# Fitting a nanobody to a VOC family protein from Anaerococcus

The surface this nanobody covers is mostly one helix of its target, a VOC family protein from Anaerococcus, along with neighbouring strand and loop residues. Aromatic and other nonpolar side chains lie there among charged ones.

Target sequence: MAVGITFKNGECLDAVDYYCEVFDLEKPKTIFKYSDFKEFKHPEKIKNRIYLTYLEIYGNKIYMQDTTIDENLSNGNNVKIVIETSADDLYKSYMNFRKDSRVIMEPQKVNSKLLTTLVDKYDIGWQFIADLPK

Starting nanobody: QVQLQESGGGLVQPGGSLRLSCAASGSISGFDELGWYRQPPGKQREWVATIDSDDDTYYADSVKGRFAISRDNAKNTVYLQMNDLKPEDTAVYYCNAYGTTEDSWGQGTQVTVSS

Predicted starting complex, target first:
Amino acid sequence: MAVGITFKNGECLDAVDYYCEVFDLEKPKTIFKYSDFKEFKHPEKIKNRIYLTYLEIYGNKIYMQDTTIDENLSNGNNVKIVIETSADDLYKSYMNFRKDSRVIMEPQKVNSKLLTTLVDKYDIGWQFIADLPK
Amino acid sequence: QVQLQESGGGLVQPGGSLRLSCAASGSISGFDELGWYRQPPGKQREWVATIDSDDDTYYADSVKGRFAISRDNAKNTVYLQMNDLKPEDTAVYYCNAYGTTEDSWGQGTQVTVSS
């Protein structure tokens, strides 16, 4: 299974750059725009919007795209991207996210697990879970 | 708000060592996280290491096994021991103290690793 994120206001490419900084990733080499698909009619204003790209974040493929109609996209708070990774990776993500994010749960130690939850500046919910080092 | 002052930076050859110190104007024992960031030339600031209130430590992949963060609450000082330094470790290093009511940063100290 893979995860998909849809952005409004044409923000996908900016979000890709932001996540590359947060997760210390190289930018994707292949990015498909809506204008790359000649068989689909689209308004001129969205031709440069991102149809599809992805990042690999701690071994998970996260697909990203722009919506074609901003009014059809609604931000929710009841779904989160949950990533299980190392405690070091959890702290990297938390420390890099926290200045631009709403921290829901600062890193907490529960039953030999480390957990943190935040909502980033694109209203995307993240949770990171790690085993504590012994 | 606590004031943080870094020291110990300098010019060092590859493979060398430096110990950075971050002196705080007040108690550091009440902060949730104490840490180091760095900003390499022409790049954005990146996280390096954190020590939490339980003295557990966490490191960026690029520095694991070479750097060690520690603290001395009696001296209100945070340390970063940097060993086996590489040219890619060249950066301005910043100390950070984070807690419920405070997010404090130092002014930075330059570390240059060059032959």

Nothing here is measured in a lab: the structures are predicted, and each effect is judged by how the model scores the interface. Residues are numbered sequentially along each chain, not by an antibody scheme. Each round mutates the working design, the best binder so far, and is compared with it.

## Round 1

Q: The binder's Tyr58, in CDR2, rests against target Ala87, Asp88, Tyr91 and Leu114. What happens with alanine in place of Tyr58?

A: The variant ranks far worse, and the starting design stays. The model cannot place the variant with confidence, probably because a methyl group leaves empty the space that the ring fills between helix and strand.

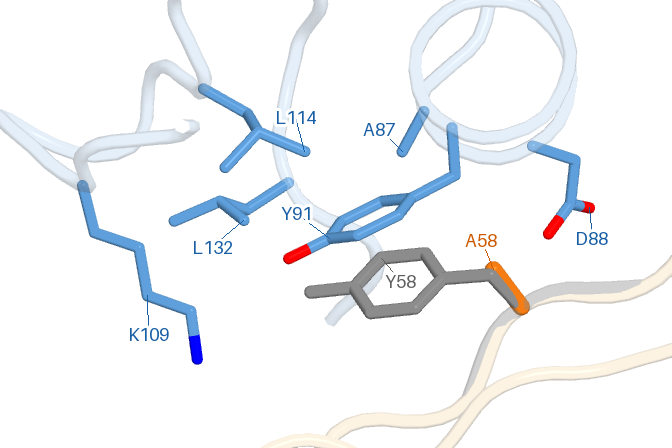
Alanine in place of Tyr58, overlaid on the earlier pose near target Ala87, Tyr91 and Leu114, with the old side chain gray, the new one orange and target residues blue. The close-ups each come from a single predicted structure, whose polar contacts are dashed; the description keeps to bonds found in a majority of the models.

## Round 2

Q: Thr101, in CDR3, makes no lasting contact with the target. What does serine in place of Thr101 do?

A: Predicted affinity is about the same, and the mutation is not kept. Serine makes no lasting contact either, so the missing methyl group seems to matter little.

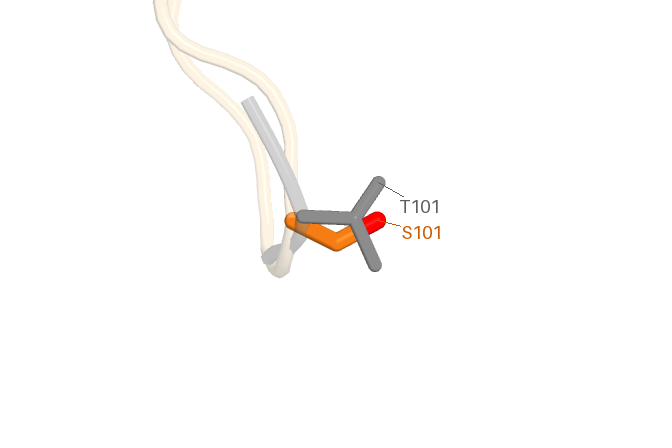
Serine in place of Thr101, with no target residue near enough to draw.

## Round 3

Q: Glu33, in CDR1, touches target Tyr91 and Met95, with a hydrogen bond to Tyr91 and a salt bridge to Arg98. Gly99, in CDR3, has no stable partner. What about tyrosine in place of Glu33 and isoleucine in place of Gly99?

A: The pair is predicted to boost binding and gives the new working design. Tyr33 lies against target Tyr94, while Ile99 finds no stable partner. The binder's Tyr98 gains a hydrogen bond to target Glu106, and its Asp103 now pairs with target Arg98. Binder Asp32 no longer sits near the like-charged Glu106, though some packing on target Glu21 and Asp88 is lost. Aromatic packing and better charge pairing may explain the gain, but neither mutation can be credited alone.

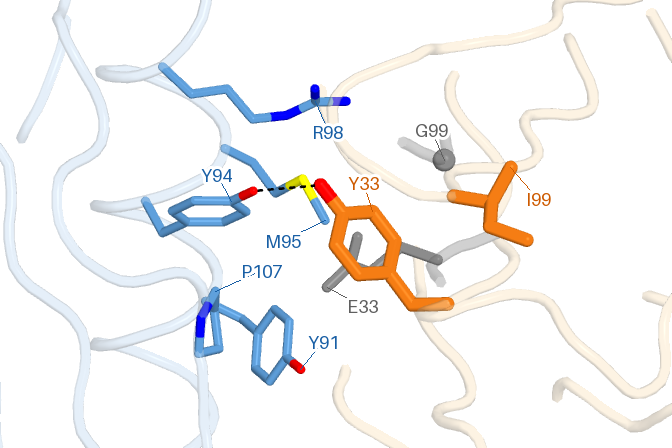
Tyrosine in place of Glu33 and isoleucine in place of Gly99, with target Tyr91, Tyr94, Met95 and Arg98.

## Round 4

Q: The binder's Tyr58 now contacts target Ala87, Tyr91 and Leu114. How does isoleucine in place of Tyr58 fare?

A: It scores far below the working design and is dropped. No reliable pose emerges, which suggests that a branched hydrophobic side chain cannot stand in for the long, flat tyrosine.

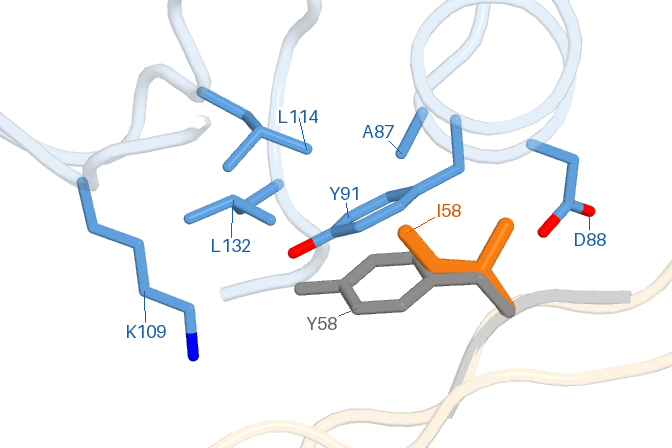
Isoleucine in place of Tyr58, overlaid on the earlier pose beside target Ala87, Tyr91 and Leu114.

## Round 5

Q: Binder Tyr33 leans on target Tyr94, and Asn96, in CDR3, only grazes target Arg98. What follows from lysine in place of Tyr33 and histidine in place of Asn96?

A: Predicted affinity decreases, so neither is kept. Lys33 meets target Tyr91, Met95 and Pro107 instead of Tyr94, His96 still only grazes Arg98, and binder Gln44 gains a hydrogen bond to target Glu21. Losing the ring against Tyr94 is a plausible cause, although histidine may share the blame.

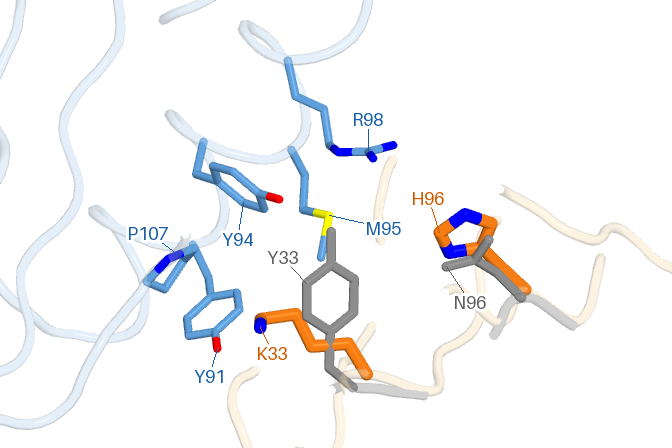
Lysine in place of Tyr33 and histidine in place of Asn96, with target Tyr91, Tyr94, Met95, Arg98 and Pro107.

## Round 6

Q: Tyr98, in CDR3, sits against target Arg98 and Glu106 and hydrogen bonds to the latter. What is the effect of phenylalanine in place of Tyr98?

A: The variant is superior by the score and becomes the working design. Phe98 touches both residues without the hydrogen bond. The ring appears to be the useful part, but the contacts do not explain why removing the hydroxyl helps.

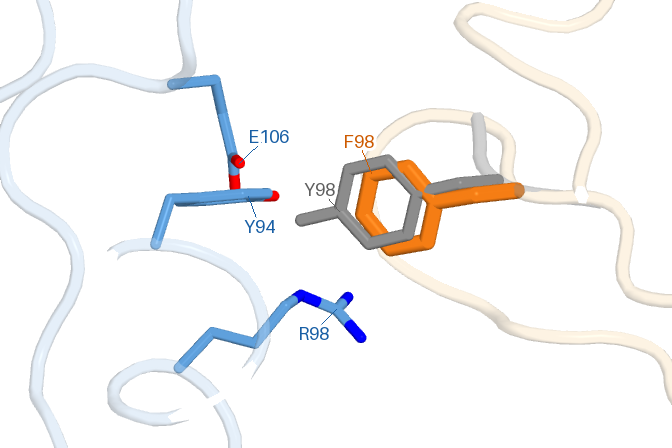
Phenylalanine in place of Tyr98, with target Tyr94, Arg98 and Glu106.

## Round 7

Q: Binder Tyr33 now touches target Tyr94 and Met95 and hydrogen bonds to Tyr94 and Arg98. Asp52, in CDR2, forms a salt bridge with target Lys109. What about valine in place of Tyr33 and glutamate in place of Asp52?

A: Together they rank far worse and are discarded. The model finds no convincing pose. Valine may be too short to replace the ring, and glutamate may carry its charge too far out, but the two effects cannot be separated.

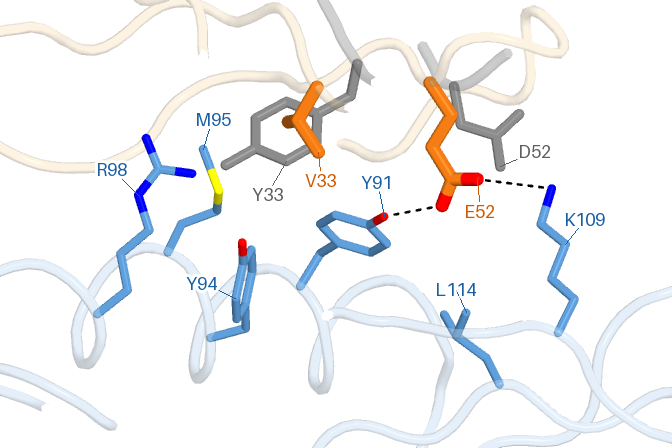
Valine in place of Tyr33 and glutamate in place of Asp52, with target Tyr94, Met95, Arg98 and Lys109.

## Round 8

Q: Binder Tyr33 has those same partners, while Tyr58 nestles among target Ala87, Tyr91, Leu114 and Pro133. How do tryptophan in place of Tyr33 and arginine in place of Tyr58 fare?

A: They are predicted to diminish binding greatly, and the working design stands. The variant's placement is uncertain. A charge in the largely nonpolar site around position 58 could be enough to explain this, so tryptophan's own effect remains unknown.

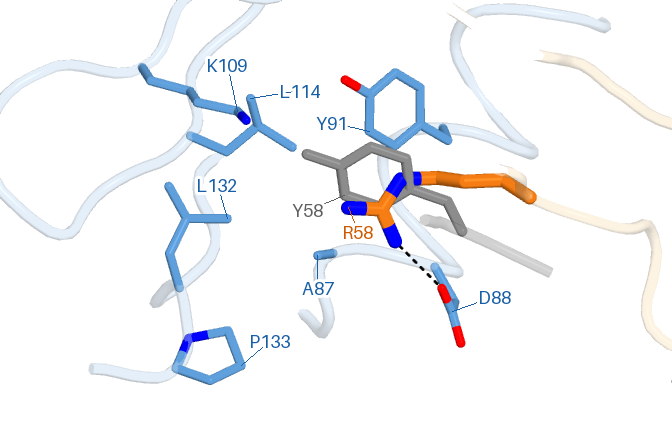
Arginine in place of Tyr58, with target Ala87, Tyr91, Leu114 and Pro133.

## Round 9

Q: With binder Tyr58 still against target Ala87, Tyr91, Leu114 and Pro133, what does phenylalanine in place of Tyr58 do?

A: It is inferior by the score and is not adopted. Phe58 keeps the first three contacts and trades target Pro133 for Leu132. The loss is milder than with alanine or isoleucine, suggesting that the ring does much of the work. The hydroxyl seems to add something, though no hydrogen bond to the target accounts for it.

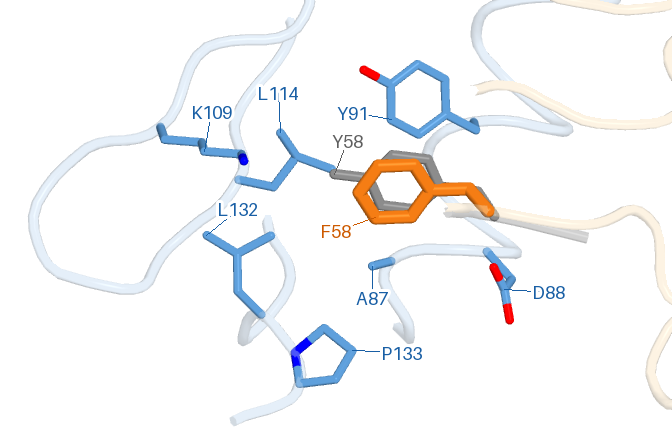
Phenylalanine in place of Tyr58, with target Ala87, Tyr91, Leu114, Leu132 and Pro133.

## Round 10

Q: Asp56, in CDR2, forms a salt bridge with target Lys109, and binder Thr101 still lacks a partner. What happens with tyrosine in place of Asp56 and serine in place of Thr101?

A: Predicted affinity increases, and both mutations join the working design. Tyr56 lies against target Lys109, Leu132 and Pro133, while Ser101 makes no lasting contact. Binder Asp54 gains packing against Lys109, and Phe98 leaves target Arg98. Since serine alone makes little difference in round 2, tyrosine is the likelier cause. It may cover nonpolar surface while binder Asp52 and Asp54 still satisfy the lysine's charge.

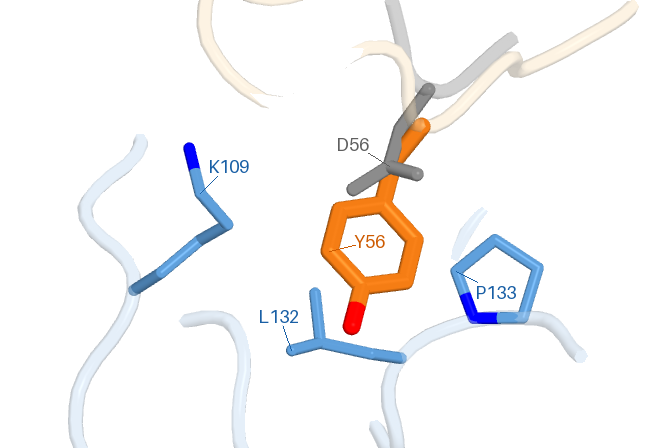
Tyrosine in place of Asp56, with target Lys109, Leu132 and Pro133.

## Round 11

Q: Tyr59, in CDR2, hydrogen bonds through its backbone to target Asp88. What is the effect of methionine in place of Tyr59?

A: The variant scores below the working design and is set aside. The backbone bond survives and binder Phe98 regains target Arg98, but binder Asp61 loses a salt bridge with target Lys92. The tyrosine may therefore help indirectly, by positioning the neighbouring framework.

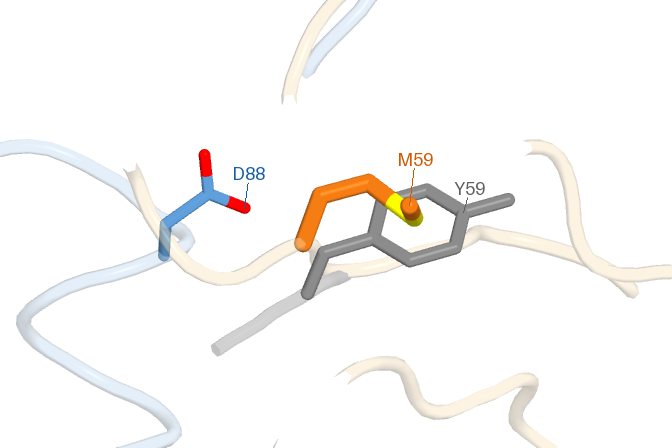
Methionine in place of Tyr59, with target Asp88.

## Round 12

Q: Asp52 and Asp54, in CDR2, both press against target Lys109 and form salt bridges with it. What about tyrosine in place of Asp52 and isoleucine in place of Asp54?

A: Predicted affinity decreases sharply, and both aspartates stay. The model offers no dependable pose. Removing both remaining acids probably leaves the lysine without a countercharge, though the added bulk could also interfere.

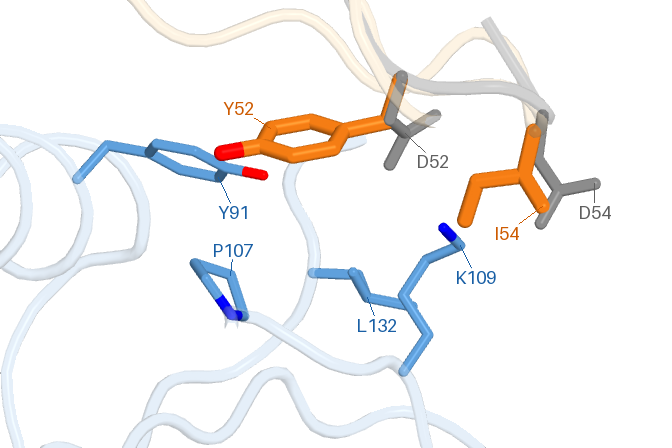
Tyrosine in place of Asp52 and isoleucine in place of Asp54, overlaid on the earlier pose near target Tyr91, Pro107, Lys109 and Leu132.

## Round 13

Q: Binder Tyr33 touches target Tyr94 and Met95, hydrogen bonding to the former, and Asp103, in CDR3, pairs with target Arg98. How do valine in place of Tyr33 and glutamine in place of Asp103 fare?

A: The pair is far inferior by the score and is rejected. Val33 reaches only Met95, and Gln103 holds no stable contact. Binder Asp61 loses target Lys92, Phe98 shifts from target Glu106 to Arg98, and binder Tyr37 gains a hydrogen bond to the Met95 backbone. The missing ring and lost salt bridges may both contribute.

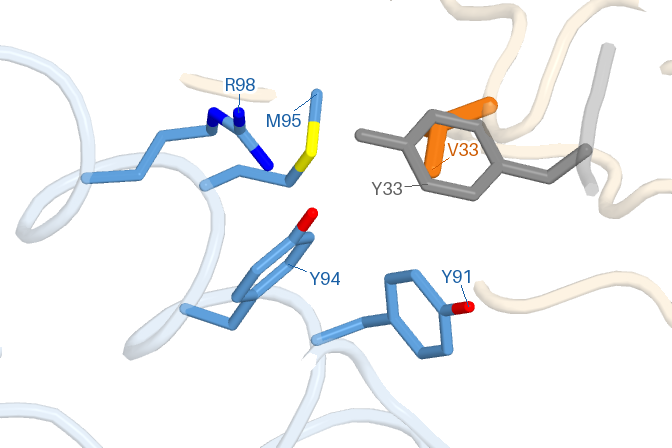
Valine in place of Tyr33, with target Tyr91, Tyr94, Met95 and Arg98.

## Round 14

Q: Binder Asp54 pairs with target Lys109, and the backbone of Tyr59 bonds to target Asp88. What follows from tyrosine in place of Asp54 and glycine in place of Tyr59?

A: The variant ranks far worse, leaving the working design unchanged. With no trustworthy pose, the cause is uncertain: one mutation removes a charge partner for the lysine, and the other may loosen the end of CDR2.

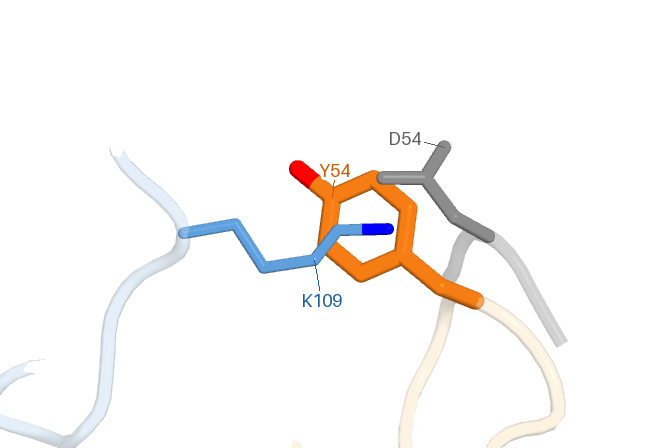
Tyrosine in place of Asp54, with target Lys109.

## Round 15

Q: Ser53, in CDR2, just brushes target Lys109, while binder Tyr58 contacts target Ala87, Tyr91, Leu114 and Pro133. What happens with glycine in place of Ser53 and histidine in place of Tyr58?

A: The mutations are predicted to diminish binding greatly and are not kept. The model cannot settle on a pose. A smaller, more polar ring probably suits position 58 poorly, in line with its other replacements, though glycine could also unsettle the loop.

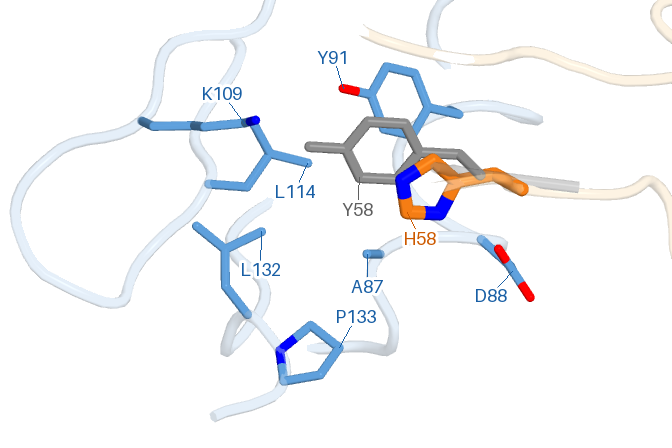
Histidine in place of Tyr58, with target Ala87, Tyr91, Leu114 and Pro133.

## What this target wants from a binder

The best design comes from round 10 and carries Tyr33, Tyr56, Phe98, Ile99 and Ser101. It ranks far better than the start, and its predicted interface is moderately confident.

Final nanobody: QVQLQESGGGLVQPGGSLRLSCAASGSISGFDYLGWYRQPPGKQREWVATIDSDDYTYYADSVKGRFAISRDNAKNTVYLQMNDLKPEDTAVYYCNAFITSEDSWGQGTQVTVSS

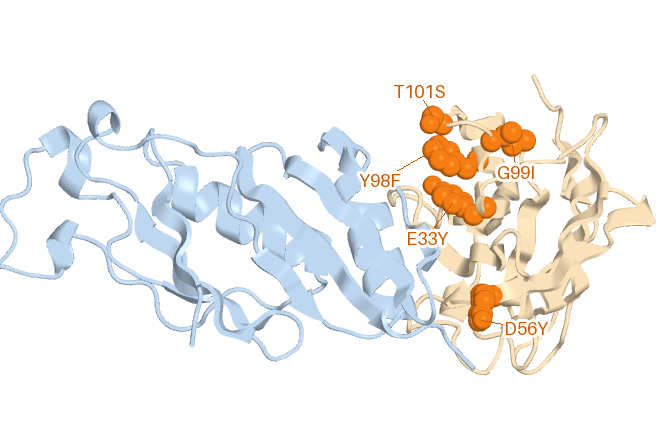
The whole final complex, with the target pale blue, the binder pale orange and side chains that differ from the start as orange spheres.

The predictions favor aromatic side chains over the target's helix and the nonpolar surface beside it. The clearest case is binder Tyr58, against target Ala87, Tyr91, Leu114 and Pro133. They also favor designs with Tyr33 against target Tyr94 and Met95, Tyr56 against target Leu132 and Pro133, and phenylalanine over tyrosine at binder position 98. The binder's Tyr37, Trp47 and Thr50 cover more of the helix but are untested.

Around these rings, the favored design matches charges. Binder Asp52 and Asp54 meet target Lys109, Asp103 meets target Arg98, Asp61 meets target Lys92, and Lys64 meets target Asp88.

The predictions argue against replacing binder Tyr58, even with phenylalanine, or Tyr59, even though it contacts the target through its backbone. On the weaker evidence of paired mutations, they also discourage valine or lysine at position 33 and the removal of the acids at 52, 54 and 103.